# Mutating a minibinder against a Streptomyces EFG/EF2 domain protein

The target is a translation elongation factor EFG/EF2 domain-containing protein from Streptomyces.

Target sequence: MRTFPSRPLREVRVSWVRQNCCGVFAVATVDVEPGPPGFAVEVAGGAVRDPDAHRETAPVFTAALAEGFRAELAARCPRVPLAVTVVVRELVIHPVDSTEHAFRTAGRCAAAEALDRLHGAAPTPVRRAPGRTSTKG

Starting binder: QKFRFRFRFNDSQSDEENLTKFIIAWAKGYSPEELEKILERFSSSSPDKKVLFPEALKEKLSQ

Co-folded model of the target and the binder:
Amino acid sequence: MRTFPSRPLREVRVSWVRQNCCGVFAVATVDVEPGPPGFAVEVAGGAVRDPDAHRETAPVFTAALAEGFRAELAARCPRVPLAVTVVVRELVIHPVDSTEHAFRTAGRCAAAEALDRLHGAAPTPVRRAPGRTSTKG
Amino acid sequence: QKFRFRFRFNDSQSDEENLTKFIIAWAKGYSPEELEKILERFSSSSPDKKVLFPEALKEKLSQ
Repeated sequence: MRTFPSRPLREVRVSWVRQNCCGVFAVATVDVEPGPPGFAVEVAGGAVRDPDAHRETAPVFTAALAEGFRAELAARCPRVPLAVTVVVRELVIHPVDSTEHAFRTAGRCAAAEALDRLHGAAPTPVRRAPGRTSTKG
Repeated sequence: QKFRFRFRFNDSQSDEENLTKFIIAWAKGYSPEELEKILERFSSSSPDKKVLFPEALKEKLSQ
């Protein structure tokens, strides 16, 4: 039985920023590593940018990032078992514009990017439409 | 740089339960006041999250 991910992925970068719309800022870089069965998150030393300023929000926003990552995998690959560690290499928080919702969206984007990389020359799925994919999800 | 921490989700628990425990594990060593603020912020986005983990909050605050 195949698992997610089938190979390590480095420097999956997400920049979910709406410059013309206040309240949307979520920037993250993750590595997606094969690991033991299940889903794990590591936070690398130095990952959080300006950590003292974001001491209380960083855990909540990273949790939201992980939540979004899992949700996208469940939507697009509901029957693929996970054996993954998501390693957060960089987390950039804006003191006003960052929200849990923004980081959850960034997490979904990171998972979609990871899946796109794994399906490189293989054309399906290309992107998005997690609810409209085949019965496999 | 050294790893700051690692957290494994428990497949027998909901995502909300796992995410709350993730936050508590991250904030190990934070003051009880900081932990309360963090968990209140997390609970404000979904009020039922605070109800799910009263024992975890009480345990942290009793230290």

Every structure and every effect on binding described here is predicted by computation, not measured.

## Design 1: Phe3→Glu

Phe3→Glu scores about level with the starting binder, which remains the incumbent, the best design so far. Phe3, in a binder loop, only grazes the target's Val43, Ala44 and Gly45, and glutamate similarly brushes Ala44 through Gly46. Such light contact may explain why a charge can replace the ring.

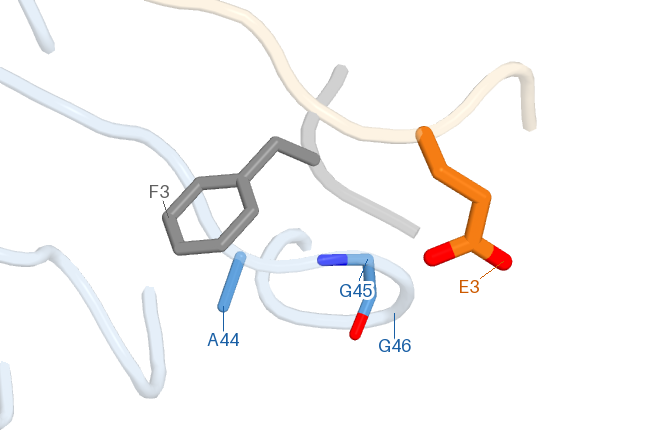
Phe3→Glu beside target Ala44, Gly45 and Gly46, with the old binder overlaid on the new pose, the old side chain gray, the new one orange and target residues blue. Throughout, dashed lines are the polar contacts of just the one model drawn; some don't hold up in repeat predictions, and the text doesn't count them.

## Design 2: Asp15→Leu

With Asp15→Leu, predicted affinity is essentially unchanged, and the incumbent stays. Asp15, in the binder's first helix, forms a salt bridge with target Arg70, whereas leucine hardly reaches that residue or nearby Glu67. The bridge appears dispensable, perhaps because water competes well for surface charges.

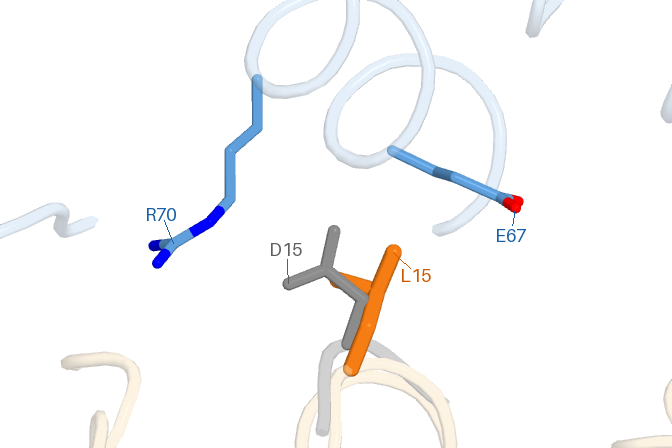
Asp15→Leu near target Glu67 and Arg70.

## Design 3: Arg4→Lys + Phe9→Lys + Lys37→Ala

Arg4→Lys + Phe9→Lys + Lys37→Ala is far inferior by the score and is discarded. No reliable bound pose emerges. In the incumbent, loop residue Arg4 skims the target, Lys37 in the second helix rests on target Glu56, and loop residue Phe9 lies against target Phe39 and Arg70. Replacing that packed ring with a charge is a plausible cause, though it is not tested alone.

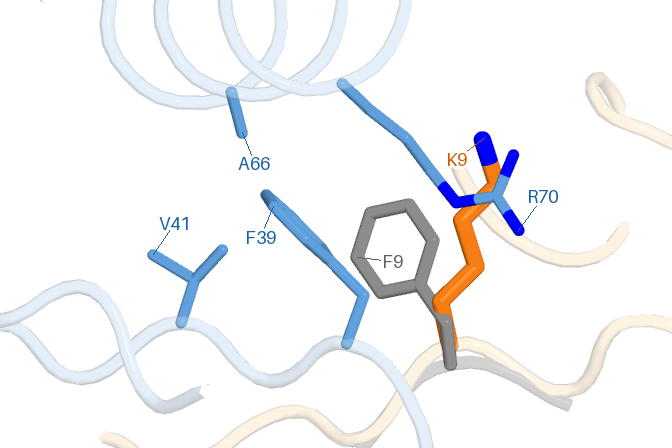
Phe9→Lys with target Phe39, Val41, Ala66 and Arg70.

## Design 4: Lys2→Tyr + Ser45→Asn

Lys2→Tyr + Ser45→Asn roughly ties with the incumbent and is not kept. Binder position 2 has no lasting target contact with either side chain. Ser45, ending the second helix, hydrogen-bonds to target Glu100, which asparagine merely brushes. That bond seems to contribute little.

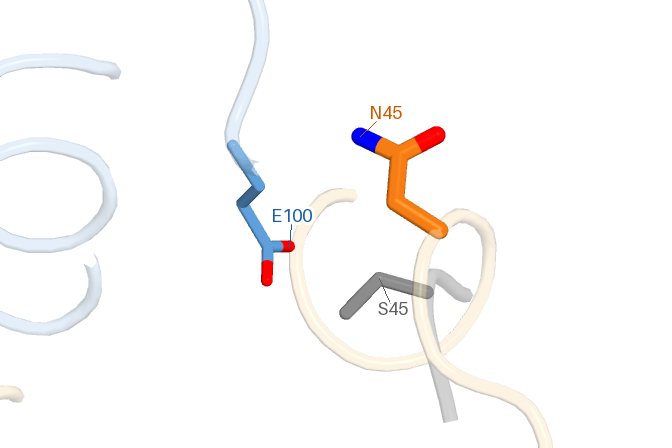
Ser45→Asn next to target Glu100.

## Design 5: Phe3→Tyr + Leu19→Pro

Predicted affinity is far lower for Phe3→Tyr + Leu19→Pro, so the incumbent stands. The variant cannot be placed confidently on the target. Tyrosine adds just a hydroxyl at a lightly engaged position, while proline removes a leucine that sits against target Ala63 and Glu67. Proline also lacks the backbone hydrogen that a helix needs, making damage to the binder's first helix the likelier explanation.

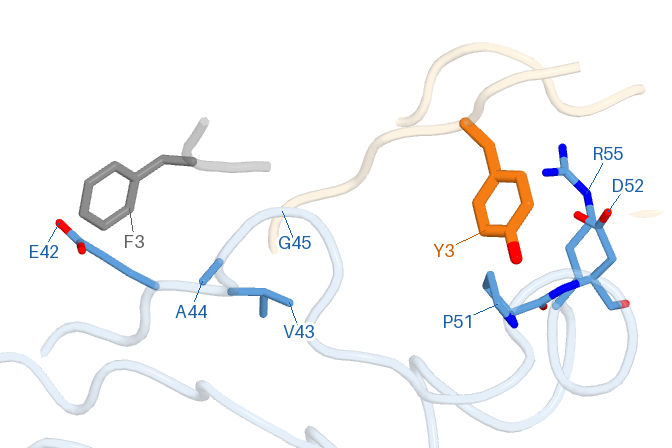
Phe3→Tyr, with the variant overlaid on the earlier pose, near target Val43, Ala44 and Gly45.

## Design 6: Phe9→Ile + Asp15→Glu

Phe9→Ile + Asp15→Glu is inferior by the score and is dropped. Isoleucine keeps the backbone hydrogen bond to target Phe39 and still touches Phe39 and Arg70, though its branched shape may fit less well than a ring. Binder Glu15 gives up the salt bridge to target Arg70 and lies against the target's similarly charged Glu67. Either mutation could be responsible.

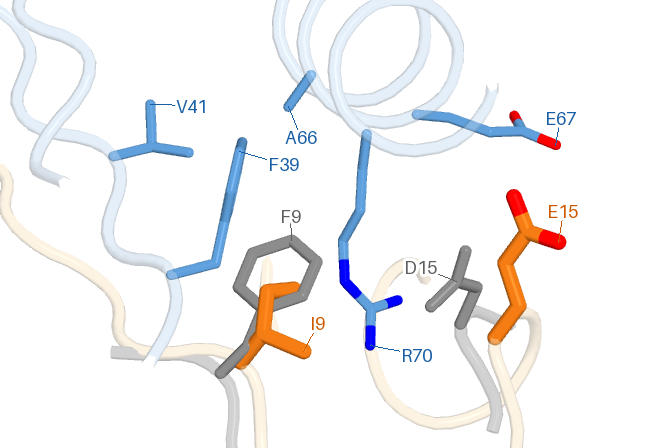
Phe9→Ile + Asp15→Glu facing target Phe39, Glu67 and Arg70.

## Design 7: Arg8→Gln + Ile38→Val

Arg8→Gln + Ile38→Val has higher predicted affinity and becomes the incumbent. On the binder's strand, Arg8 leans on target Pro36, while glutamine instead hydrogen-bonds to the backbone of target Pro37 and Phe39. This may reinforce the adjacent pairing of binder and target strands. In the second helix, the smaller Val38 retains contact with target Glu56 and Pro59. The two contributions cannot be separated.

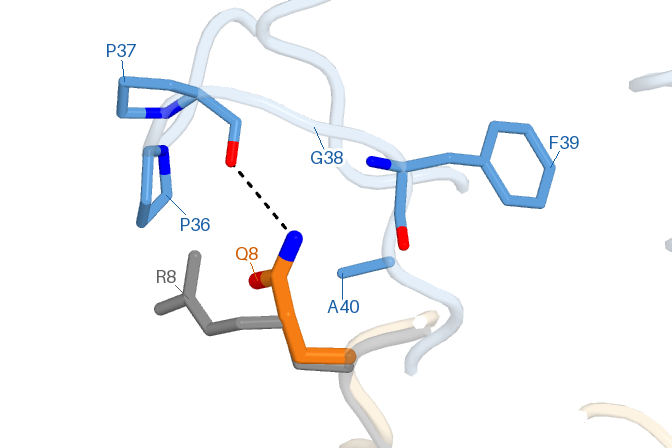
Arg8→Gln alongside target Pro36, Pro37 and Phe39.

## Design 8: Arg4→His + Phe9→Met + Leu52→Trp

The combination Arg4→His + Phe9→Met + Leu52→Trp lowers predicted affinity and is set aside. The incumbent's Arg4 now forms a salt bridge with target Glu42, which histidine replaces with a hydrogen bond and packing. Binder position 52, in the third helix, makes no steady contact either way. Met9 preserves contact with target Phe39 and Arg70, but a flexible chain may be a poor substitute for a rigid ring.

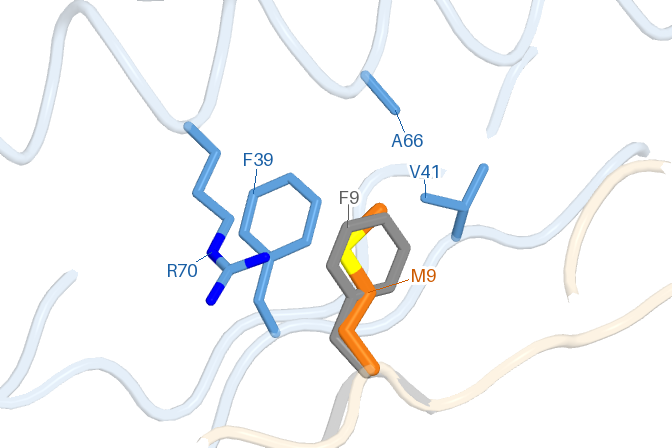
Phe9→Met among target Phe39, Val41, Ala66 and Arg70.

## Design 9: Arg4→Pro + Trp26→Phe

Arg4→Pro + Trp26→Phe is superior by the score, and both mutations carry forward. Binder Pro4 rests against target Glu42 in place of the salt bridge. In the first helix, Phe26 keeps tryptophan's contacts with target Val43, Ala58, Pro59 and Thr62 but loses Val48, while binder Tyr30 gains contact with target Pro59. Proline may steady the loop leading into the strand, or the smaller ring may let the helix settle better.

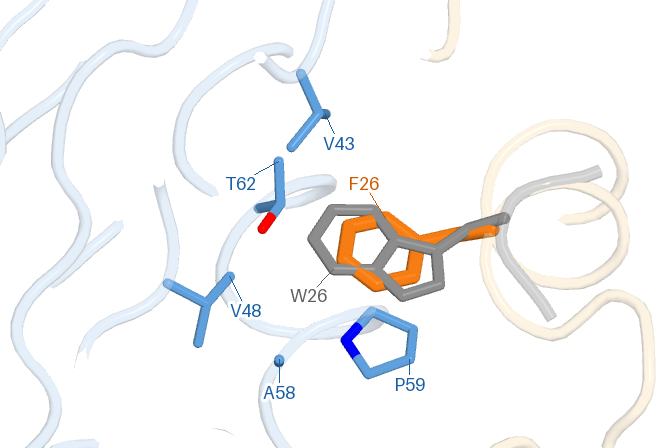
Trp26→Phe with target Val43, Val48, Ala58, Pro59 and Thr62.

## Design 10: Pro4→Asn + Asp11→Gln + Val38→Tyr

For Pro4→Asn + Asp11→Gln + Val38→Tyr, predicted affinity is much lower, and the incumbent holds. Binder Asn4 adds hydrogen bonds to target Glu42 and Gly45, but loop position 11 loses a salt bridge with target Arg70. Binder Tyr38 also abandons valine's packing against target Glu56 and Pro59, possibly because it is too large for the site. Extra hydrogen bonds do not guarantee a better design.

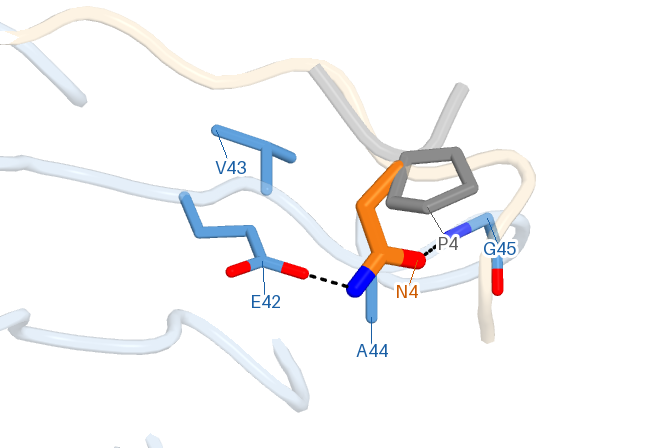
Pro4→Asn beside target Glu42, Ala44 and Gly45.

## Design 11: Pro54→Glu

Pro54→Glu alone gives higher predicted affinity, making this the incumbent. Neither residue contacts the target steadily, so direct interactions do not explain the gain. Removing proline may regularize the binder's third helix and shift its neighbors. Consistent with a shift, binder Lys49 gains contact with target Val60, and binder Val38 exchanges target Pro59 for Arg55.

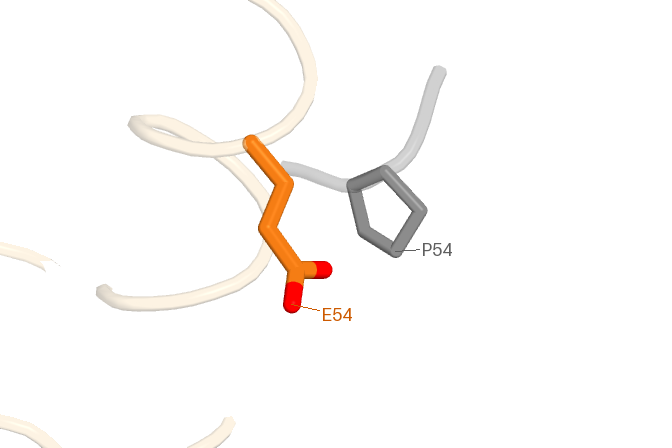
Pro54→Glu, with the old binder overlaid on the new pose and no target residue close enough to draw.

## Design 12: Arg6→Leu + Gln8→Trp

By the score, Arg6→Leu + Gln8→Trp is far inferior, and neither mutation is kept. On the incumbent's strand, Arg6 hydrogen-bonds to target Thr85 and Gln8 to the backbone of target Phe39. Both bonds disappear. Leucine makes only glancing contacts, while tryptophan spreads over target Pro36, Gly38, Phe39 and Ala40. Hydrophobic bulk seems a poor replacement for polar groups on this face of the strand.

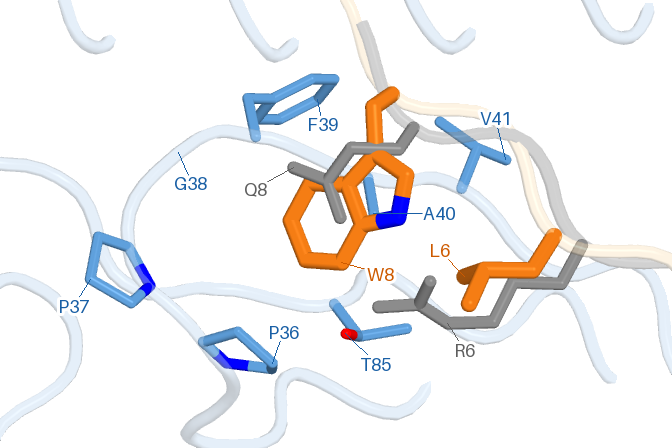
Arg6→Leu + Gln8→Trp near target Pro36, Phe39, Ala40 and Thr85.

## Design 13: Phe22→Gln + Ile23→Leu + Glu34→Trp

Phe22→Gln + Ile23→Leu + Glu34→Trp sharply lowers predicted affinity and is rejected. Its bound pose is uncertain. In the incumbent's first helix, Phe22 covers target Val41, Thr62 and Ala63, and Ile23 covers target Pro59, Val60 and Ala63. Glu34, in the second helix, forms a salt bridge with target Arg55. Polar glutamine probably suits the largely hydrophobic patch badly, but the reshaped position 23 or the removed charge could also matter.

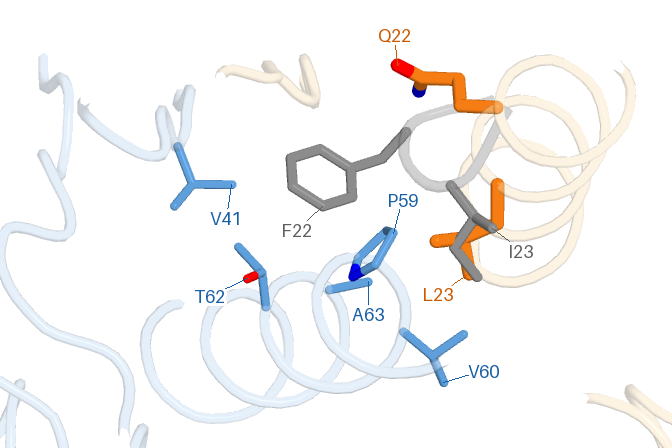
Phe22→Gln + Ile23→Leu with target Val41, Pro59, Val60, Thr62 and Ala63.

## Design 14: Leu19→Val + Arg41→Ile + Ser46→Asp

Leu19→Val + Arg41→Ile + Ser46→Asp is superior by the score and takes over as incumbent. Binder Val19 still touches target Glu67 but no longer Ala63. Ile41, in the second helix, replaces a salt bridge to target Glu56 with packing, and loop position 46 still has no regular partner. The contacts offer no clear reason for the improvement.

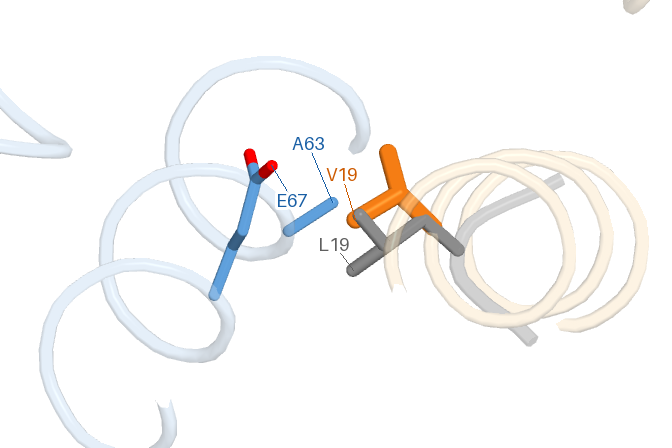
Leu19→Val opposite target Ala63 and Glu67.

## Design 15: Gln13→Leu + Asp15→Arg + Phe42→Tyr

Gln13→Leu + Asp15→Arg + Phe42→Tyr leaves predicted affinity about the same, so the incumbent remains. Binder loop position 13 stays unengaged. Reversing the charge at position 15 moves its salt bridge from target Arg70 to Glu67, and Tyr42 in the second helix adds a hydrogen bond to the backbone of target Glu56. Position 15 again looks tolerant, although opposing effects could be cancelling.

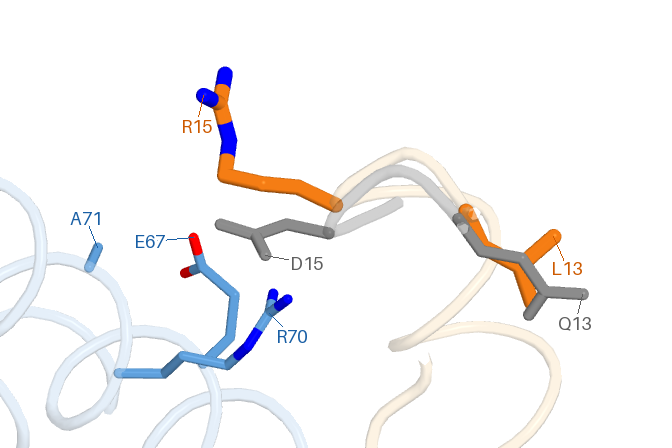
Gln13→Leu + Asp15→Arg with target Glu67, Arg70 and Ala71.

## Design 16: Pro4→Arg + Val19→Trp + Ile41→Tyr

Predicted affinity is lower with Pro4→Arg + Val19→Trp + Ile41→Tyr, which is not adopted. Binder Arg4 trades packing against target Glu42 for a backbone hydrogen bond to Val43. Trp19 reaches beyond target Glu67 to Ala66 and Arg70, and binder Tyr41 stays against target Glu56. These contacts do not explain the decline, though lost loop rigidity or excess bulk might.

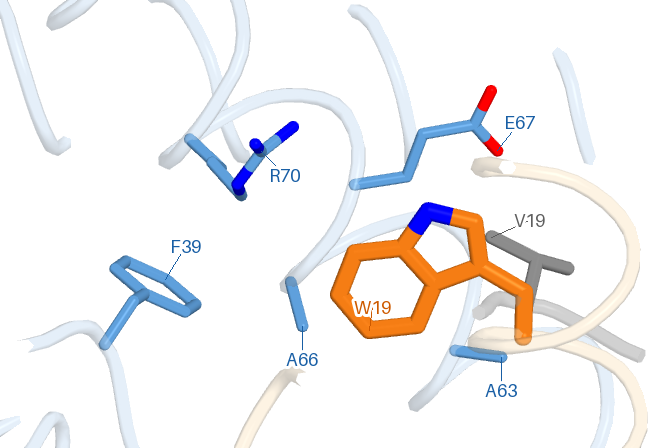
Val19→Trp near target Ala66, Glu67 and Arg70.

## The final design

The best is design 14, far superior to the starting binder by the score and with a confidently predicted interface. It carries Arg4→Pro + Arg8→Gln + Leu19→Val + Trp26→Phe + Ile38→Val + Arg41→Ile + Ser46→Asp + Pro54→Glu.

Final binder: QKFPFRFQFNDSQSDEENVTKFIIAFAKGYSPEELEKVLEIFSSSDPDKKVLFEEALKEKLSQ

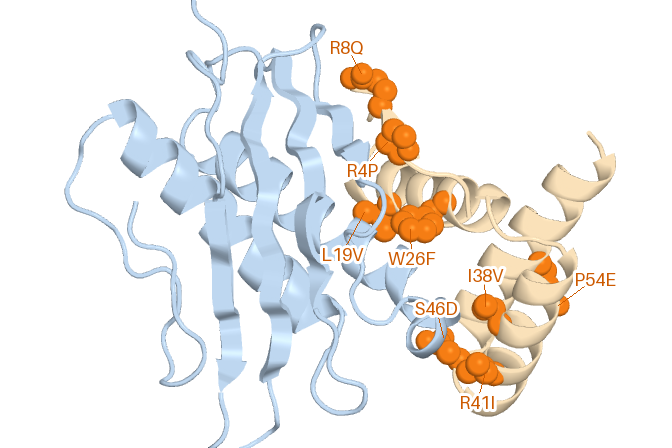
The whole final complex, with the target pale blue, the binder pale orange and side chains that differ from the start as orange spheres.

## What this target wants from a binder

The predictions favor strand pairing, with the backbones of binder Phe5, Phe7 and Phe9 bonded to target Val43, Val41 and Phe39, respectively. They also favor hydrogen-bonding side chains at binder positions 6 and 8, and phenylalanine at 9. Every design replacing that ring fares worse, though always alongside other mutations.

Next to the strand, the favored binders lay hydrophobic Phe22, Ile23 and Phe26 over the target surface around Pro59, Thr62 and Ala63. Binder Tyr30 and Glu34 hold target Arg55, while binder Val38, Ile41 and Phe42 surround target Glu56. Proline at binder position 4 and compact side chains at 19 and 38 accompany improvements, but only Pro54→Glu improves the score in isolation. Binder positions 3, 15 and 45 appear permissive.

The predictions argue against proline within the binder's helices, polar replacements for Phe9 or Phe22, and large aromatics at 8, 19 or 38. Most of these cautions are inferred from combined mutations.